# Mutating an antibody Fv against a CENP-V/GFA domain-containing protein

The starting design was an antibody Fv that sat across strands and loops of a CENP-V/GFA domain-containing protein from leotiomyceta, using both chains. All structures were computer models, and the binding effects were predicted from their interfaces, not measured.

Target sequence: MVLNGSCMCGKVKYQADADPAVKAMCHCQNCQKFSGSAFTTNFILPRSAFKLLSEKLGILGAPKHGEYTADSWFTYRAYFCGDCGSSLYGEPDSMPQMMSIKAGTLNNGAAQLTEGKIDAEAFVKRRVAYLKPIDGATQVEGMIQL

Starting Fv: VH: QVQLQESGPGLVKPSETLSLTCTVSGFTMKIFFDHWVRQAPGKGLEWLGVIFSSGLTVYNTPFTSRLTISVDTSKNQFSLKLSSVTAADTAVYYCARTGLTLRDHWGQGTLVTVSS VL: EIVLTQSPDFQSVTPKEKVTITCRASQSVSKFLHWYQQKPDQSPKLLIKHASTLLSGIPSRFSGSGSGTDFTLTINSLEAEDAATYYCQQSYDFPYTFGQGTKLEIK

Folding the sequences together gives this model.
């Protein structure tokens, strides 16, 4: 299955040639700040399946990234569009063989999120009080690691 | 306590398909990553591939055309099929399960001999 | 693929001595290098994860260090039961790979 995604303005585009291995919500503070929301929703899949399409053409619109170190010793690279600000994907050093796609940036994101079964929730002690645990999802105290 | 047990034929003829099943007990998490690793006699460990609880597979490059890993979550089992075997595929085959925690779990291993 | 090269291949060691085993990766694996112990006719046993995190139930005489390409497993005071083959393994990228192994014997 091929997943296609883009930023809001369309300048950054990506493709993933795999189904997600794990679909996860992350409630950590960095994800709250990165998304400007209560959590991120992540489709985690092998790096070898991920391809950034906008770089092939050598045109403006390559994503920018920020780097931060979680409370543990792992670094996270968060990628976003420098023109429209869309939070697109991340490179989690806790799972260096994997990419973390922000599910809301998928072109069929509503269908993927509507049918989406969340496999896990990370940093569940930080879940905001107006949210309930997702039924059937594994509740993880900290970061998801491989 | 988590336990893994390999099962399957100990002898396989050349050109046929090697088929093994790993049965898992005592593991209750829904997210897991199931590996097959083999060790030829007197040799080191060789990673064959992984299947995620989602059904996604990643195979080691030499095996992509011959290897199939599958999982049956209702039976808490996962399996290996390696087609077109030769004497070079003689090894002890281990199944292993990892999850979202640091600890891994290994089967005891089963010797499969490829011989005419 | 990431190649892991261990040193030495074999070492005969006196009890109570310090033993050092090294693992060198062909490219950076960050901290995603793990150490296994394998005794004859047994499955591998995970000792150390993420270069330096000792698993519960593993004796404190075992320690690991390193990051990037160069890693070390140390046994501070070798005991007879530590005679085994030791493997490093990386999980930084697929395919996962193992070092060739280091066999320790007791003099």
């Amino acid at each position: 299955m091929v997943l296609n995604g883009s930023c809001m303005c369309g300048k950054v585009k990506y493709q993933a040639d795999a189904d997600p291995a794990v679909k996860a919500m992350c409630h950590c503070q960095n994800c709250q700040k990165f998304s400007g929301s209560a959590f991120t929703t992540n489709f985690i899949l092998p790096r070898s399946a991920f391809k950034l399409l906008s770089e092939k053409l050598g045109i403006l619109g390559a994503p920018k990234h920020g780097e931060y170190t979680a409370d543990s010793w792992f670094t996270y690279r968060a990628y976003f569009c420098g023109d429209c600000g869309s939070s697109l994907y991340g490179e989690p050093d806790s799972m260096p063989q994997m990419m973390s796609i922000k599910a809301g940036t998928l072109n069929n994101g509503a269908a993927q999120l509507t049918e989406g079964k969340i496999d896990a929730e990370a940093f569940v002690k930080r879940r905001v009080a107006y949210l309930k645990p997702i039924d059937g999802a594994t509740q993880v105290e900290g970061m998801i690691q491989l | 306590q988590v336990q893994l047990q390999e099962s399957g034929p100990g002898l396989v003829k050349p050109s046929e398909t090697l088929s093994l099943t790993c049965t898992v007990s005592g593991f209750t998490m829904k997210i897991f990553f199931d590996h097959w690793v083999r060790q030829a006699p007197g040799k080191g460990l060789e990673w064959l591939g992984v299947i995620f609880s989602s059904g996604l597979t990643v195979y080691n490059t030499p095996f992509t055309s011959r290897l199939t890993i599958s999982v049956d979550t209702s039976k808490n089992q996962f399996s290996l099929k390696l087609s077109s075997v030769t004497a070079a595929d003689t090894a002890v085959y281990y199944c292993a399960r990892t999850g979202l925690t640091l600890r891994d779990h290994w089967g005891q291993g089963t010797l499969v001999t490829v011989s005419s | 693929e990431i190649v892991l090269t261990q040193s030495p291949d074999f070492q005969s060691v006196t009890p109570k001595e310090k033993v050092t085993i090294t693992c060198r990766a062909s490219q950076s694996v960050s901290k995603f290098l793990h150490w296994y112990q394998q005794k004859p006719d047994q499955s591998p046993k995970l000792l150390i994860k993420h270069a330096s995190t000792l698993l519960s139930g593993i004796p404190s005489r075992f320690s690991g260090s390193g990051s990037g390409t160069d890693f070390t497993l140390t046994i501070n005071s070798l005991e007879a039961e530590d005679a085994a083959t030791y493997y490093c393994q990386q999980s930084y990228d697929f395919p996962y790979t193992f070092g060739q192994g280091t066999k320790l014997e007791i003099k």

With each chain numbered sequentially, the heavy-chain loops met target A21, V22, P46, M98, D119, A120 and L146. The light-chain loops covered target W73, F74, D93, S94 and P96 and hydrogen-bonded to Q97. Each trial was made from, and compared with, the best design so far, called the reference.

## Trial 1: heavy-chain F52I and light-chain Y92W

Heavy-chain F52, in CDR-H2, rested against target A21 and M98. Light-chain Y92, in CDR-L3, lay on target P96 and shared a backbone hydrogen bond with Q97. With isoleucine and tryptophan in their places, predicted affinity fell sharply. The complex could not be modelled reliably, so neither mutation could be singled out.

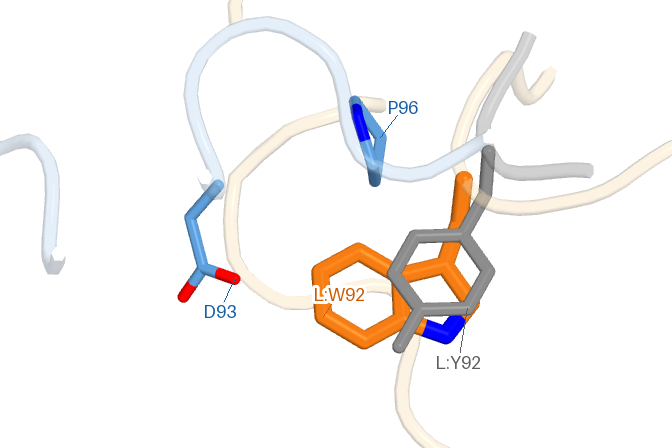
Light-chain Y92W near target D93 and P96, with the old side chain gray, the new one orange and target residues blue. Only one of the repeated predictions is pictured each time, with dashes for its possible hydrogen bonds; the text goes by what most predictions agree on, which may be fewer bonds.

## Trial 2: heavy-chain F52Y

This mutation added a hydroxyl to the ring touching target A21 and M98. The variant was a poorer predicted binder. Tyrosine kept both partners, and contacts even appeared elsewhere, with target T138 and M98. The contacts did not explain the loss, though a hydroxyl may be costly to bury in a nonpolar patch.

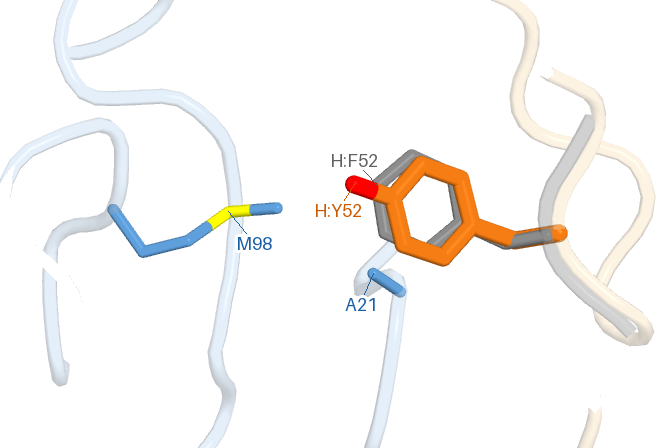
Heavy-chain F52Y beside target A21 and M98.

## Trial 3: heavy-chain G99L and light-chain F94H

Leucine replaced a CDR-H3 glycine that grazed target Q145, and histidine replaced a CDR-L3 phenylalanine that leaned on target Q97. The predicted effect was strongly negative, and no dependable binding geometry emerged. Crowding by leucine or the more polar ring could have been responsible.

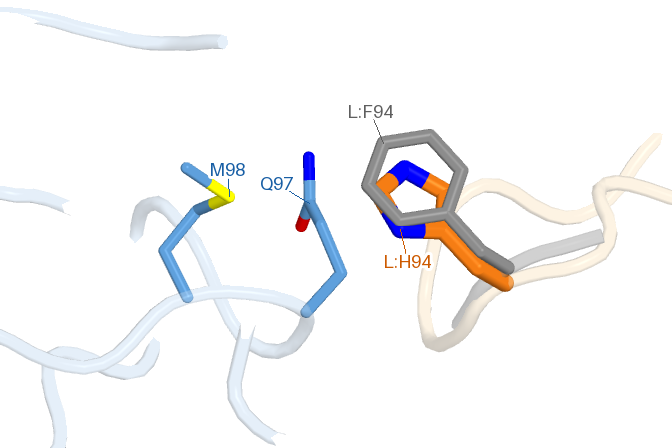
Light-chain F94H with target Q97 and M98.

## Trial 4: heavy-chain I31Y

Heavy-chain I31, in CDR-H1, nestled against target V22, D119 and A120. Changing it to tyrosine caused a large decrease in predicted affinity. The Fv's placement became uncertain, plausibly because the long aromatic side chain did not fit there.

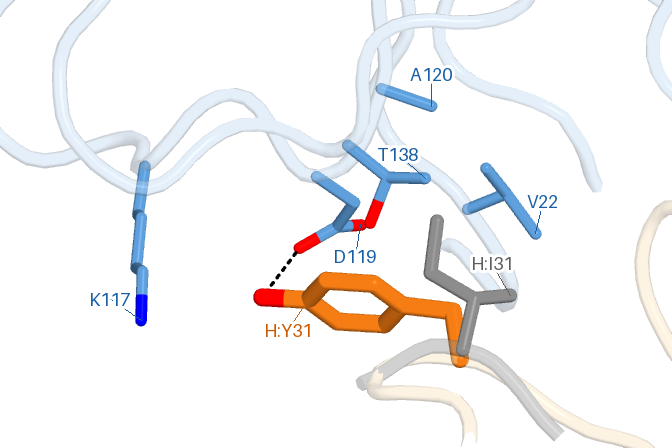
Heavy-chain I31Y among target V22, K117, D119, A120 and T138.

## Trial 5: heavy-chain I31F

The same isoleucine, next to target V22, D119 and A120, became phenylalanine. This design underperformed in silico. The ring retained only D119, and a new contact between heavy-chain L102 and target Q145 did not compensate. Together with the tyrosine result, this suggested a site too tight for aromatics.

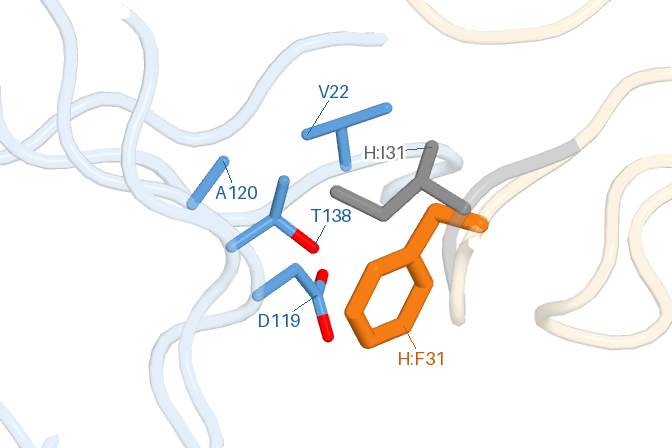
Heavy-chain I31F with target V22, D119, A120 and T138.

## Trial 6: heavy-chain I31V and F33Q

Valine shortened the isoleucine facing target V22, D119 and A120, while glutamine replaced a nearby CDR-H1 ring that touched target V22 and L146. Predicted affinity rose, and both mutations entered the reference.

The valine contacted target D119, and the glutamine only brushed L146. Heavy-chain L100 gained target T138, while heavy-chain L56 lost A21. A less bulky CDR-H1 may have let the other loops settle differently, but the credit could not be divided between the mutations.

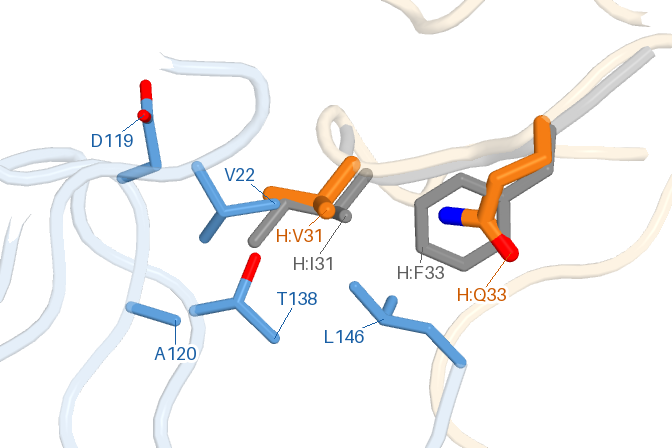
Heavy-chain I31V and F33Q with target V22, D119, A120, T138 and L146.

## Trial 7: heavy-chain Q33H and light-chain Y92P

Histidine replaced the glutamine skimming target L146, and proline replaced the tyrosine at target P96 and Q97. The pair lowered predicted affinity.

Histidine sat more firmly on L146, and proline preserved both the P96 contact and the backbone bond to Q97. Other contacts formed, although light-chain F32 lost target S94. No clear cause stood out; proline may have constrained CDR-L3 unfavorably.

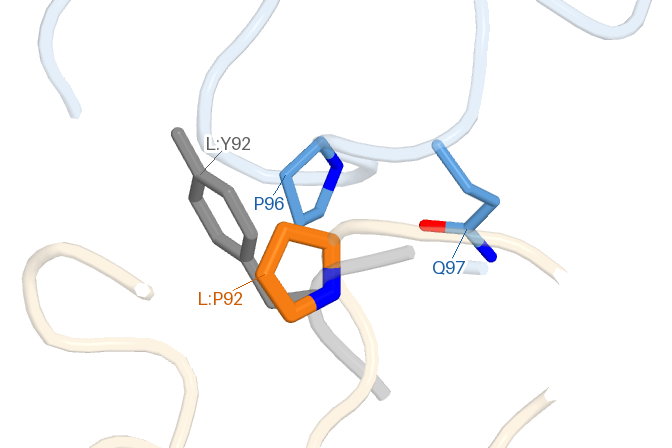
Light-chain Y92P beside target P96 and Q97.

## Trial 8: heavy-chain V31N

The valine against target D119 was exchanged for asparagine. The predicted effect was negative. Asparagine kept that contact and added hydrogen bonds to the D119 backbone and target T138. Polar groups give up water to form such bonds, and these perhaps did not repay that cost.

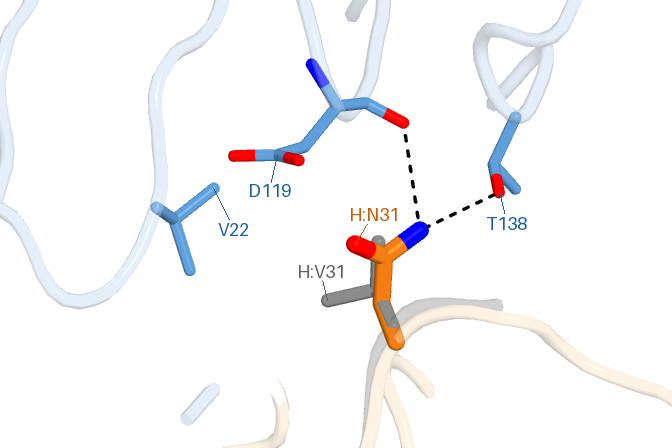
Heavy-chain V31N near target V22, D119 and T138.

## Trial 9: heavy-chain L100N and light-chain D93H

Asparagine replaced the CDR-H3 leucine resting on target T138, and histidine replaced a CDR-L3 aspartate at the edge of target Q97. Predicted affinity decreased.

The asparagine met target V140 and hydrogen-bonded to the Q145 backbone, while the histidine stayed peripheral. Heavy-chain S54 and L56 also gained interactions with target A21. Losing leucine's nonpolar surface was a plausible cause, though it was not tested alone.

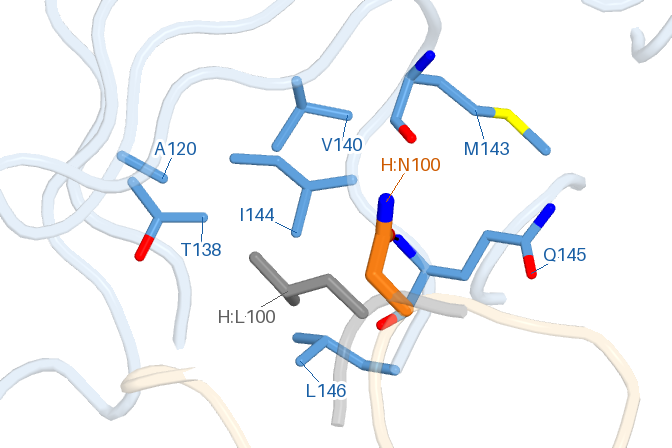
Heavy-chain L100N with target A120, T138, V140, M143, I144, Q145 and L146.

## Trial 10: heavy-chain F52E and light-chain F32L

Glutamate took the place of the ring on target A21 and M98. Leucine replaced light-chain F32, in CDR-L1, which touched target F74, D93, S94 and P96. The result was a far poorer predicted binder, with no trustworthy model of the complex. A charge in the nonpolar patch seemed the likelier problem, given the earlier heavy-chain F52Y result, but the leucine could also have contributed.

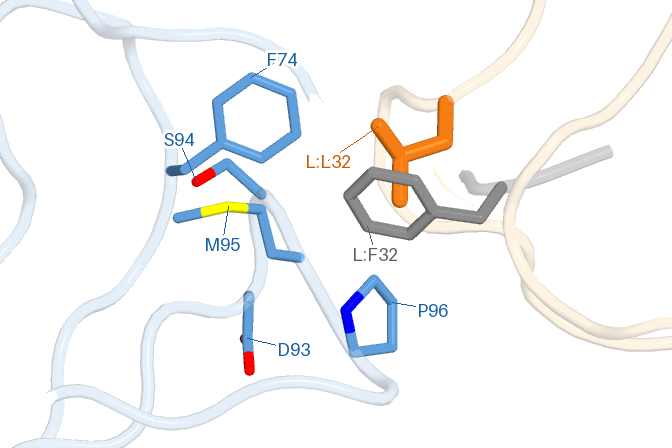
Light-chain F32L among target F74, D93, S94, M95 and P96.

## Trial 11: light-chain F32I

The phenylalanine against target F74, D93, S94 and P96 became isoleucine. This variant outperformed the reference in silico and replaced it.

Isoleucine gave up D93 but held the rest. Elsewhere, heavy-chain L56 regained target A21, light-chain H50 reached target F74, and light-chain F94 reached target M98. The compact, branched side chain probably let the surrounding loops sit closer.

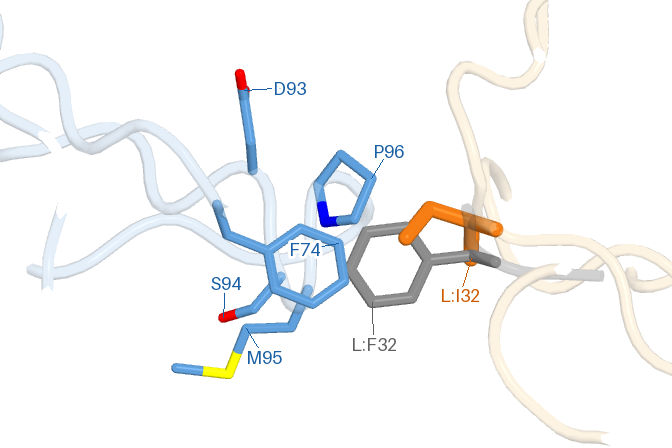
Light-chain F32I among target F74, D93, S94, M95 and P96.

## Trial 12: heavy-chain V31D and light-chain T53Y

In this reference, heavy-chain V31 touched target V22 and D119, while light-chain T53, in CDR-L2, had no consistent partner. With aspartate and tyrosine substituted, predicted affinity fell.

The aspartate hydrogen-bonded to target T138 but brought its negative charge close to D119. The tyrosine found no stable contact. Repulsion was the likely explanation, apparently outweighing a new bond from heavy-chain K30 to the target G136 backbone.

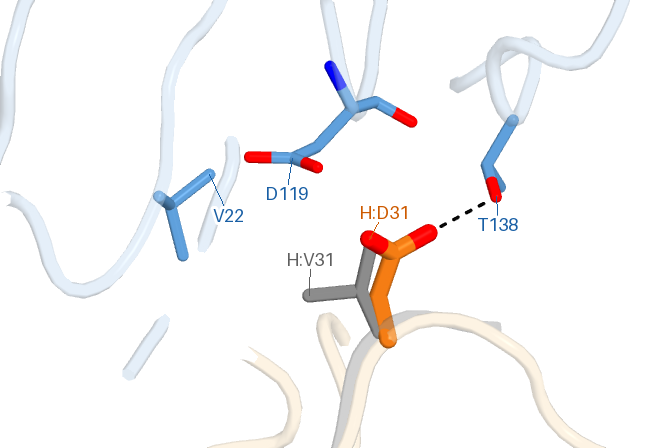
Heavy-chain V31D near target V22, D119 and T138.

## Trial 13: heavy-chain G99N and light-chain S91L

Asparagine replaced the glycine just touching target Q145, and leucine replaced a CDR-L3 serine that grazed target Q97. Predicted affinity increased, and both mutations were carried forward.

Each new residue made only glancing contact, with the leucine now also reaching target L146. The larger changes were indirect: heavy-chain F52 and L102 closed onto target L146, and heavy-chain L100 onto I144. The pair may have helped shape a hydrophobic cradle for the end of the target chain.

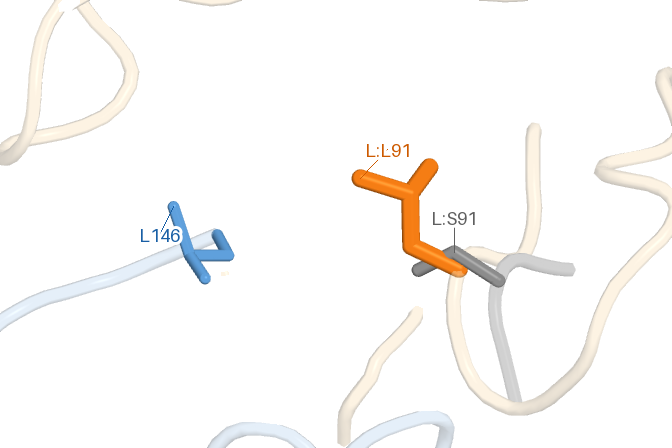
Light-chain S91L beside target L146.

## Trial 14: heavy-chain Q33F and light-chain L91N

Heavy-chain Q33, by now resting on target L146, reverted to phenylalanine, and the leucine bordering target Q97 and L146 became asparagine. The design underperformed in silico by a wide margin.

The ring contacted target V22 and L146, and the asparagine residue hydrogen-bonded to Q97 and the L146 backbone. However, heavy-chain F52 lost target L146, heavy-chain L100 lost I144, and light-chain Y96 lost its packing against Q97. Either mutation could have disturbed the cradle.

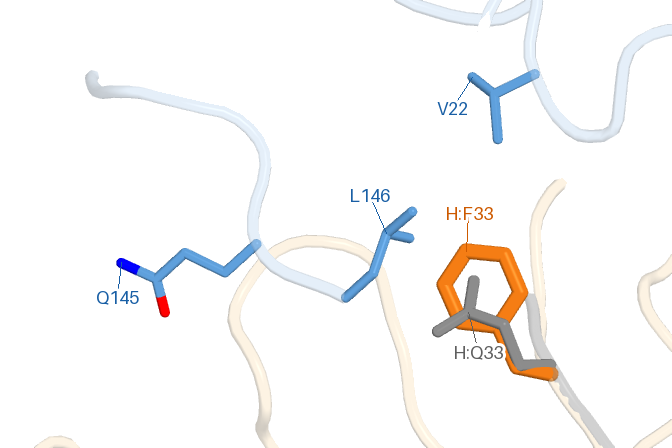
Heavy-chain Q33F with target V22, Q145 and L146.

## The final design and what the predictions favor

The best design came from trial 13. It carried heavy-chain I31V, F33Q and G99N with light-chain F32I and S91L, and it was a far better predicted binder than the start, with a confidently modelled interface.

Final Fv: VH: QVQLQESGPGLVKPSETLSLTCTVSGFTMKVFQDHWVRQAPGKGLEWLGVIFSSGLTVYNTPFTSRLTISVDTSKNQFSLKLSSVTAADTAVYYCARTNLTLRDHWGQGTLVTVSS VL: EIVLTQSPDFQSVTPKEKVTITCRASQSVSKILHWYQQKPDQSPKLLIKHASTLLSGIPSRFSGSGSGTDFTLTINSLEAEDAATYYCQQLYDFPYTFGQGTKLEIK

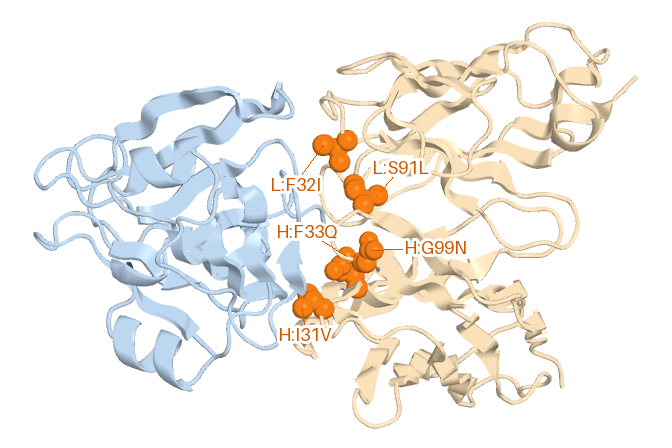
The whole final complex, with the target pale blue, the binder pale orange and side chains that differ from the start as orange spheres.

The predictions favored close nonpolar packing. Heavy-chain F52 bridged target A21, M98 and L146, with heavy-chain L56 on A21 and P46. Heavy-chain L100 and L102 covered target T138, V140 and I144 through L146. Light-chain I32 suited the target F74/P96 patch better than phenylalanine, while the light-chain aromatics Y92, F94 and Y96 surrounded target Q97. Hydrogen bonds to target P20, Q97 and Q145 supplemented this packing.

They also favored a small aliphatic residue at heavy-chain 31, glutamine at heavy-chain 33, and asparagine at heavy-chain 99 with leucine at light-chain 91, although these gains came only in pairs. They argued against aromatic, polar or acidic residues at heavy-chain 31, added polarity at heavy-chain 52 and, less certainly, a polar residue at heavy-chain 100. Trading a hydrophobic side chain for extra hydrogen bonds repeatedly went with lower predicted affinity.